Designing a minibinder against parrot profilin

The chemical problem at this site on profilin, an actin-binding protein taken here from parrots (Psittacidae), was a mixed surface. Aromatic rings and methionines lay close to positively charged side chains and exposed backbone, so a binder had to cover greasy patches without stranding polar groups.

The target sequence: MDYWKQYINSILVDRIVEDVAIVGLSDNKCVWAAKPGGLLAAISPQEVGLITGQDRKMFLLTGITIAGKKCSVIRDNLLVDEDNVMDVRSKGNDSRSICIGKTPRALIFLMGKKGVHGGALNQKVHDMIVGMKV

The starting binder, 70 residues long: PPPPPEEGQRELRRFYRRLFERGGAPPPTEEERAEFRRLQPKLRERKRSPAAILLLFEVYAIFKEAAERQ

A model of the two together, with the target as the first chain:
């Protein structure tokens, strides 16, 4: 029985969400659960290490890569304890909002459906993190 | 009557807090492992919030870290 697949599907029920991945921040930084066949399943440990790294200024100049897809950084409060959210937008023909949330032991990546505003995705990730803590 | 959808999430959050406050030491007991196994089906069988999914992952990560230390 693969309970993580069922949990991922329950996140995908939200009509603004196209893709999701949960990544562990332990020593291997691997994807623990993701939409089967989705882009975010391909997030690499190297990408996770850079995303959680201390050198935050580089992202504003060069952007980041998520699952091999280049993204521009819209807002970065990932390591800010009162927020723990980073908003990015993928570059290219099928540009999508992606929101990254941080918990003590995980990152949650949500990708919005076409046309979904980053603010709606940001609010969803923020609510998930706050709901976890309370 | 079946419990409200968020009751399992509150129970899981209380469980997480107990484990988190001690920082993974001492390692989870067999009673705590059994408690976690009991909580997982409740969340599977009830309305699942995405916040509960993050809690489940956090607890699982604590157990995995404790097993690796031992």
């Amino acid at each position: 029985m693969d309970y993580w697949k069922q949990y991922i599907n329950s996140i995908l029920v939200d009509r603004i969400v196209e893709d999701v991945a949960i990544v562990g921040l332990s020593d291997n930084k691997c994807v623990w659960a993701a939409k089967p066949g989705g882009l975010l399943a391909a997030i690499s440990p190297q990408e996770v290490g850079l995303i959680t790294g201390q050198d935050r200024k580089m992202f504003l100049l060069t952007g980041i890569t998520i699952a091999g897809k280049k993204c521009s950084v819209i807002r970065d409060n990932l390591l800010v304890d009162e927020d723990n959210v980073m908003d990015v937008r993928s570059k290219g023909n099928d540009s999508r909002s992606i929101c990254i949330g941080k918990t003590p032991r995980a990152l949650i990546f949500l990708m919005g459906k076409k046309g979904v505003h980053g603010g709606a995705l940001n609010q969803k990730v923020h609510d998930m993190i706050v709901g976890m803590k309370v | 009557p079946p419990p409200p959808p968020e009751e399992g999430q509150r129970e899981l959050r209380r469980f997480y807090r107990r484990l988190f406050e001690r920082g993974g030491a001492p390692p989870p007991t067999e009673e705590e492992r059994a408690e976690f196994r009991r909580l997982q089906p409740k969340l599977r069988e009830r309305k699942r919030s995405p916040a509960a999914i993050l809690l489940l992952f956090e607890v699982y990560a604590i157990f995995k870290e404790a097993a690796e230390r031992q």

Every structure and outcome here was computed, and nothing was measured. A script chose the edits and applied them to the baseline, meaning the best design so far. At the start, binder helix 3 supplied most of the interface, helix 1 reached the target's C-terminus, and helix 2 met its N-terminal helix.

The first variant combined Arg13→Lys and Phe20→Leu in helix 1 with Tyr60→Arg in helix 3. Arg13 had hydrogen-bonded to the target backbone at Gly131, Met132 and Val134, Phe20 had touched target Pro104, and Tyr60 had rested against target Trp4 and Trp32. The edits were predicted to destabilize the complex. No reliable pose emerged, so a cost for placing charge beside the tryptophans was only a guess.

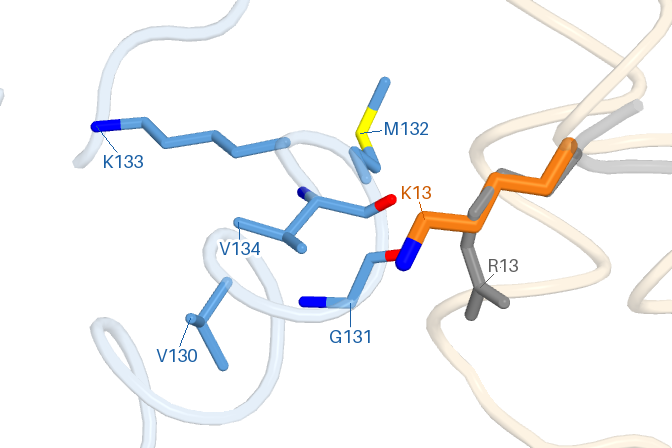
Arg13→Lys near target Gly131, Met132 and Val134, with the old side chain gray, the new one orange and target residues blue. In every panel, a dashed line is a polar contact in that particular model; the description keeps to bonds found in a majority of the models.

Pro50→Met and Glu58→Ile both fell in helix 3. Pro50 had touched target Met128, while Glu58 had hydrogen-bonded to target Thr103 and the Arg105 backbone and formed a salt bridge with that arginine. The pair was predicted to be highly detrimental to binding. The binder could not be placed with confidence. Isoleucine cannot make glutamate's polar bonds, a plausible cause, though not an isolated one.

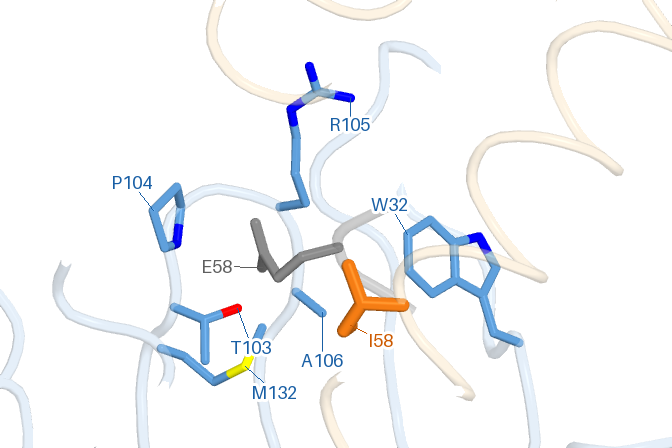
Glu58→Ile beside target Thr103, Pro104 and Arg105.

Next, Arg13→Lys came with Gln40→Met in helix 2. Arg13 had bonded to the target's C-terminal backbone, and Gln40 had only grazed target Tyr7. The computed result was an improvement in binding, and this became the baseline. Lys13 kept just the bond to Gly131, but Met40 lay against target Tyr3, Trp4 and Tyr7, with a backbone hydrogen bond to Tyr7. A flexible nonpolar chain probably suited those rings better than an amide did, although neither edit was tested alone.

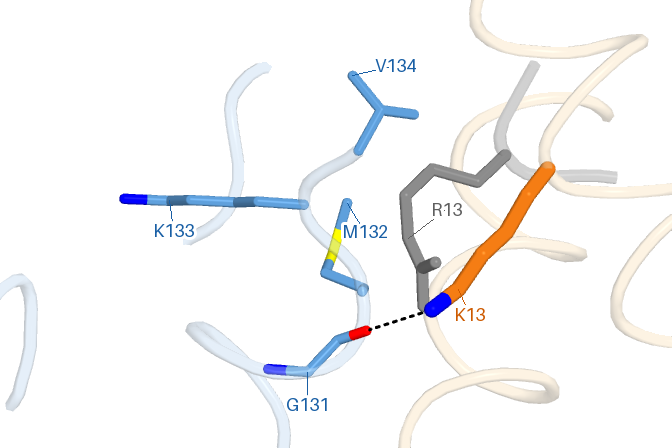
Arg13→Lys alongside target residues Gly131 to Val134.

Tyr16→Glu, Met40→Phe and Ile62→Tyr altered helices 1, 2 and 3 respectively. On the target, Tyr16 had contacted Val134, Met40 the aromatic cluster of Tyr3, Trp4 and Tyr7, and Ile62 had met Arg105. The variant sharply reduced predicted affinity. With no dependable pose, the cause stayed open, though charge beside a valine or a rigid ring replacing methionine might have fitted poorly.

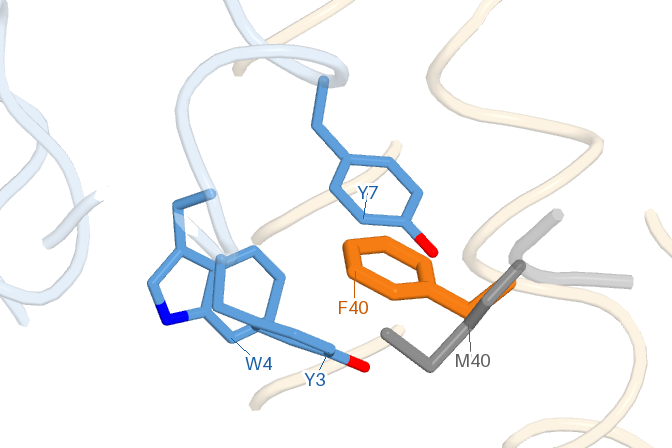
Met40→Phe laid onto the earlier design's pose, with target Tyr3, Trp4 and Tyr7.

Another variant carried Met40→Glu, Arg44→Glu and Ile62→Trp. Met40 had covered the aromatic cluster, its helix 2 neighbour Arg44 had touched target Gln6 and Tyr7, and Ile62 had leaned on target Arg105. These edits greatly weakened modelled binding. Both glutamates reached only target Tyr3, while Trp62 stayed on Arg105. Carboxylates are costly to strip of water and were probably poor partners for the rings.

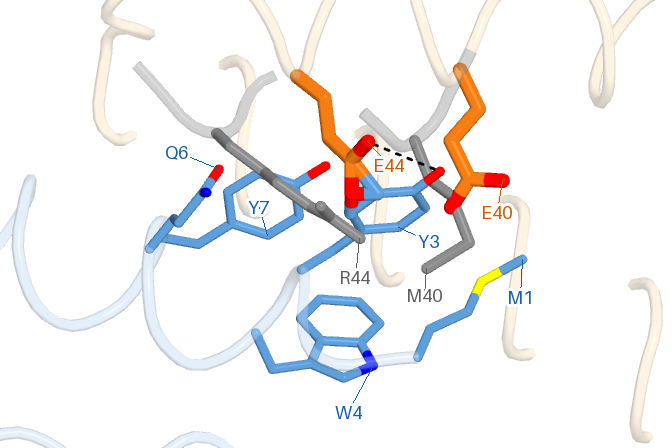
Met40→Glu and Arg44→Glu facing target Tyr3, Trp4, Gln6 and Tyr7.

Met40→Phe was then combined with Pro50→Tyr and Phe57→Ile. Met40 had sat on the aromatic cluster, Pro50 on target Ile11 and Met128, and Phe57, in helix 3, among target Trp4, Ile8, Ile22, Trp32 and Ala33. The prediction was a strongly destabilized complex, with no trustworthy pose. Isoleucine may have underfilled the Phe57 pocket, or the added rings may have crowded their surroundings.

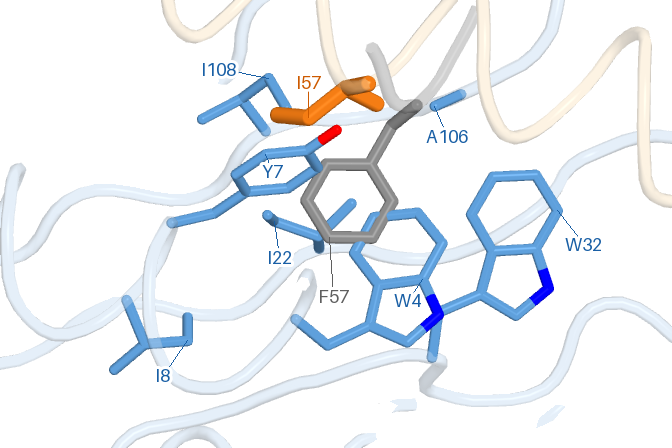
Phe57→Ile amid target Trp4, Ile8, Ile22 and Trp32.

Gly24→Leu changed a loop residue with no lasting target contact, and the accompanying Arg44→His replaced one lying against target Gln6 and Tyr7. Together they were predicted to be detrimental to binding. Leu24 brushed target Arg105, His44 touched target Tyr3, and binder Met40 lost its Trp4 contact and its hydrogen bond to Tyr7. That loosening perhaps outweighed new helix 1 contacts with target Met132.

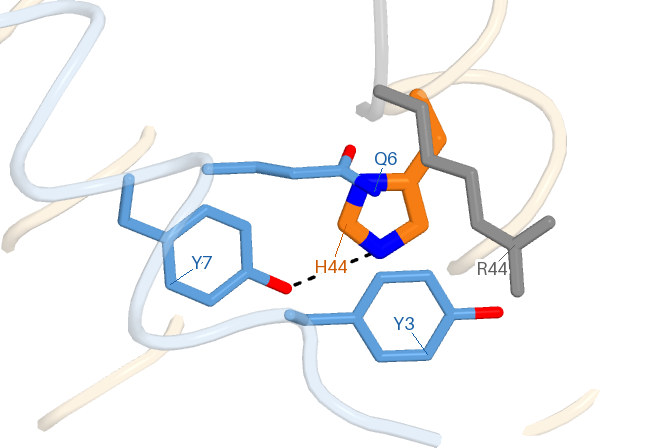
Arg44→His near target Tyr3, Gln6 and Tyr7, with the old binder laid onto the new pose.

Arg44→Phe, Ile62→Trp and Glu68→Ser followed. Arg44 had met target Gln6 and Tyr7, Ile62 had met target Arg105, and Glu68, late in helix 3, had sat near the like charge of target Asp27. The expected result was a loss of binding strength. Ser68 made no stable contact, and Trp62 remained on Arg105. Phe44 spread over the aromatic cluster while binder Met40 lost its packing against Trp4 and Tyr7, suggesting that the two competed for one surface.

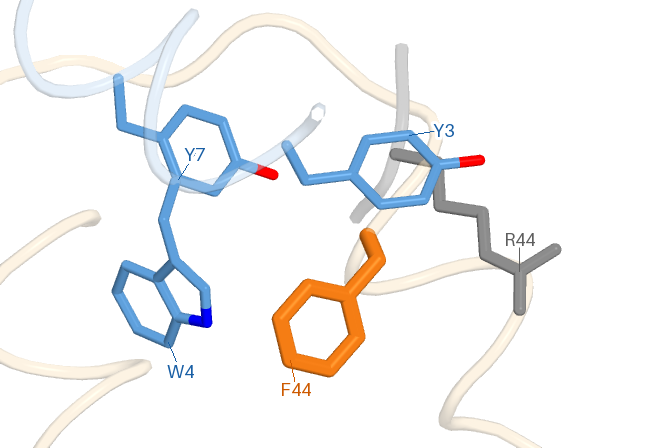
Arg44→Phe against target Tyr3, Trp4 and Tyr7, with the old binder laid onto the new pose.

Ala25→Ser was paired with Pro50→Asp. Ala25, in a loop, had no persistent partner, whereas Pro50 had touched target Ile11 and Met128. The variant lowered computed affinity. Ser25 stayed free, and Asp50 kept proline's contacts while adding a salt bridge to target Lys124. However, binder Glu58 lost its bridge to target Arg105, which may have been the more valuable one.

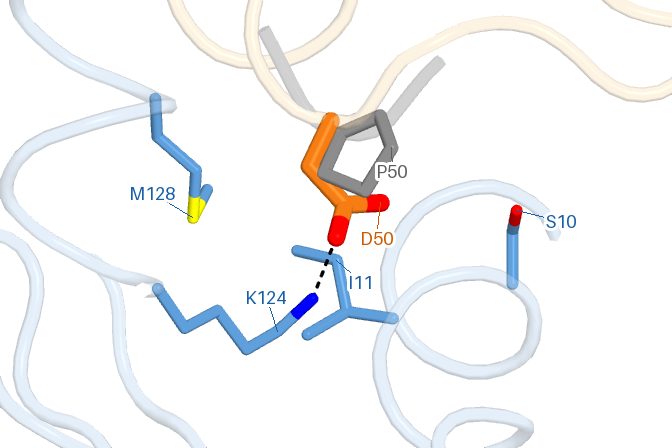
Pro50→Asp with target Ile11, Lys124 and Met128.

Within helix 3 came Ile53→Arg and Glu58→Leu. Ile53 had nestled against target Tyr7 and Ile8, and Glu58 had bonded to target Thr103 and Arg105. Their predicted effect was to weaken binding severely. No convincing pose was found, but putting charge on a greasy patch while removing it from a polar one probably mismatched both.

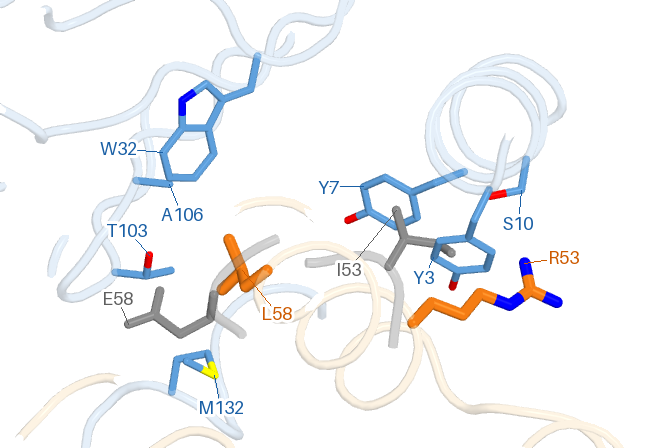
Glu58→Leu and Ile53→Arg with target Tyr7, Trp32, Thr103 and Met132.

Gly24→Leu, Pro41→Glu and Pro50→Asp were tried together. Gly24 had lacked a regular contact, Pro41 in helix 2 had skimmed target Tyr7, and Pro50 had rested on target Ile11 and Met128. The edits stabilized the modelled complex and were carried forward. Leu24 and Glu41 only grazed target Arg105 and Tyr3, respectively. Asp50 paired with target Lys124 despite the target's nearby Asp14, and this time binder Glu58 kept its salt bridge. Binder Gln9 and Lys13 also gained hydrogen bonds to the target backbone at Gly131 and Lys133. Holding both bridges may have helped, but Leu24 and Asp50 had each appeared in a rejected variant, so credit belonged to the combination.

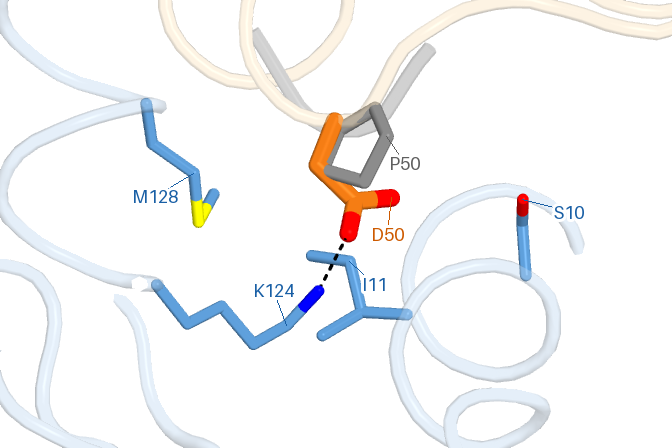
Pro50→Asp near target Ser10, Ile11, Lys124 and Met128.

Leu56→Val and Glu58→Phe were applied to helix 3 of that baseline. Leu56 had covered target Tyr7, and Glu58 still held target Thr103 and Arg105. The pair was predicted to be very harmful to binding, and the pose was unresolved. Losing the carboxylate was again a likely cause, although valine's shorter reach and weaker helix preference could have contributed.

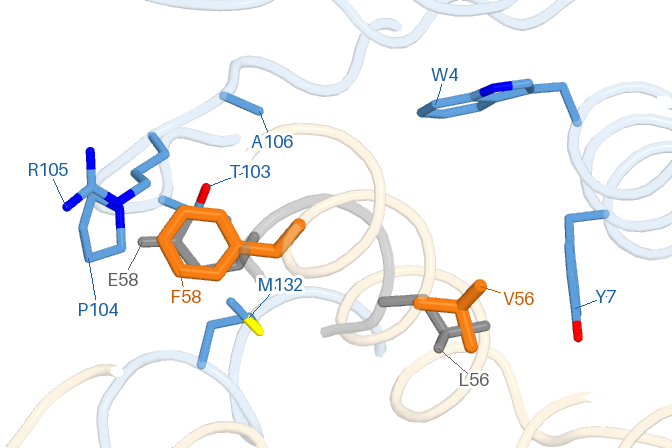
Glu58→Phe and Leu56→Val with target Trp4, Tyr7, Thr103 and Arg105.

The next set was Arg17→Leu, Met40→Val and Tyr60→Met. Arg17 in helix 1 had brushed target Val134, Met40 had touched target Tyr3 and Trp4 with a backbone bond to Tyr7, and Tyr60 had contacted target Trp4 and Trp32. The computed result was a large loss of binding. There was no reliable geometry to explain it, though valine may have been too short to stand in for methionine.

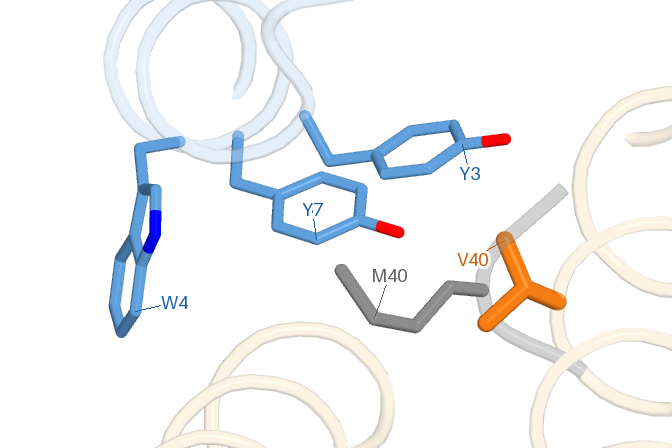
Met40→Val beside target Tyr3, Trp4 and Tyr7.

Arg44→His, Arg48→Pro and Ala51→Gly spanned the junction of helices 2 and 3. Both arginines had hydrogen-bonded to target Gln6 and touched Tyr7, with Arg44 also reaching Tyr3, while Ala51 had fitted against target Met128, Gly131 and Met132. The variant enhanced predicted affinity and became the baseline. His44 lay against Tyr3 and Gln6, Pro48 against Tyr7, and Gly51 only skimmed alanine's former partners. Binder Leu56 gained target Trp4, and binder Phe57 regained target Trp32. Proline may have stiffened the loop, or glycine may have let helix 3 settle differently, but neither effect was isolated.

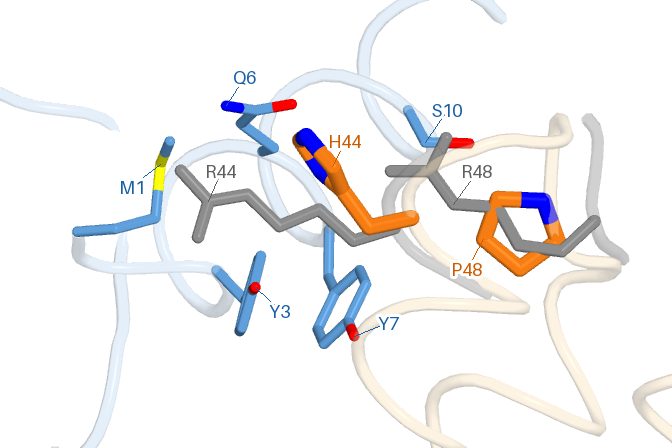
Arg44→His and Arg48→Pro along target Tyr3, Gln6 and Tyr7.

Lys47→Gly came with Tyr60→Ala. Lys47, in the loop, had made no sustained contact, while Tyr60 had lain against target Trp4 and Trp32. The edits strengthened modelled binding, and both were kept. Gly47 remained out of the interface, Ala60 touched only Trp4, and binder Glu68 no longer sat near target Asp27. Less repulsion was a possible benefit, but the contacts did not clearly explain the gain.

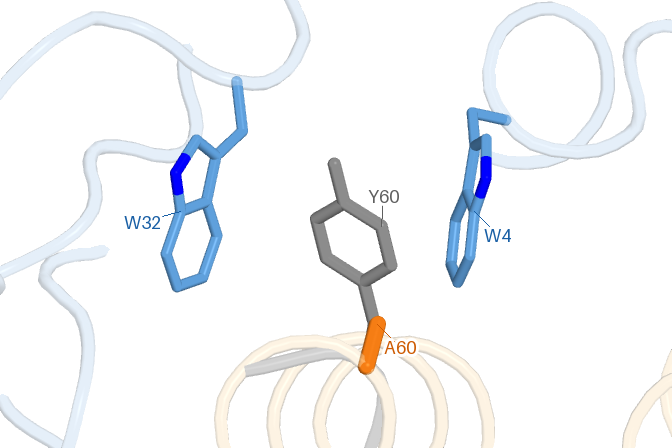
Tyr60→Ala next to target Trp4 and Trp32.

Gln9→His, Lys42→Val and Asp50→Asn placed an edit in each helix. Gln9 had bonded to the backbone of target Gly131, Lys42 had no consistent partner, and Asp50 had engaged target Lys124 and Met128. The edits were predicted to destabilize the complex and were dropped. His9 preserved the hydrogen bond and Val42 stayed free, but Asn50 retained only Met128, and binder Glu68 returned toward target Asp27. The missing salt bridge was a reasonable suspect.

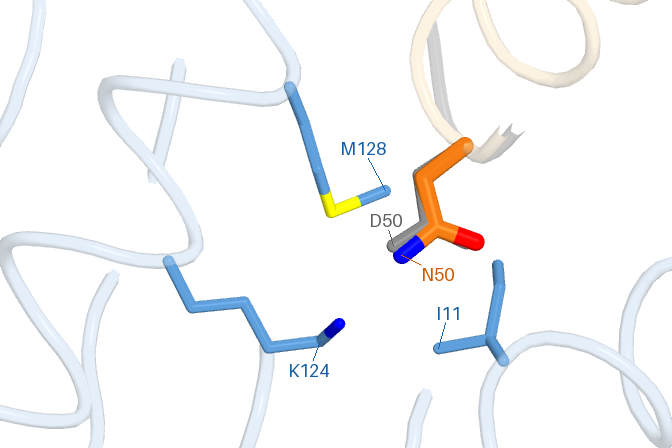
Asp50→Asn with target Ile11, Lys124 and Met128.

The best design overall carried Arg13→Lys, Gly24→Leu, Gln40→Met, Pro41→Glu, Arg44→His, Lys47→Gly, Arg48→Pro, Pro50→Asp, Ala51→Gly and Tyr60→Ala. It had a confidently modelled interface and was predicted to bind far better than the start.

Its sequence: PPPPPEEGQRELKRFYRRLFERGLAPPPTEEERAEFRRLMEKLHERGPSDGAILLLFEVAAIFKEAAERQ

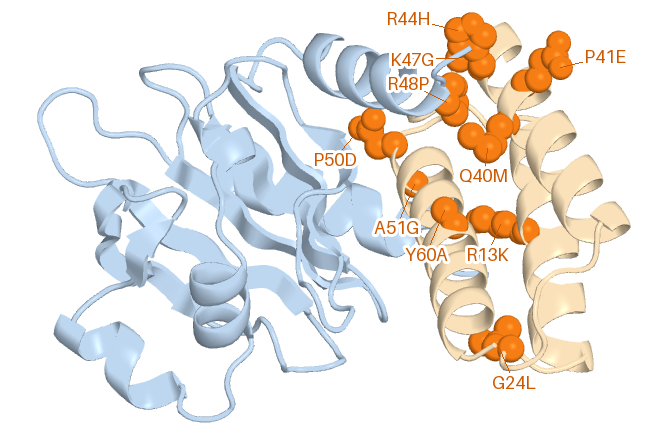
The whole final complex, with the target pale blue, the binder pale orange and side chains that differ from the start as orange spheres.

Taken together, the predictions favored a nonpolar face on binder helix 3, with Ile53 and Leu56 on target Tyr7, Leu54 and Leu55 around target Met132, and Phe57 among target Trp4, Ile22 and Trp32. Beside it they favored acids facing the target's basic residues: Glu58 and Glu65 at Arg105 and, depending on the accompanying edits, Asp50 at Lys124. Flexible Met40 suited the target's aromatic cluster, and the hydrogen-bond donors Gln9 and Lys13 held its C-terminal backbone. Binder positions 51 and 60 could be small.

The predictions disfavored variants that made binder position 58 hydrophobic, replaced Met40, shrank Phe57, put arginine at 53 or 60, or placed acids at both 40 and 44. Each of those edits came with others, so the repeated patterns, keeping Glu58 and Met40, were the best-supported guidance.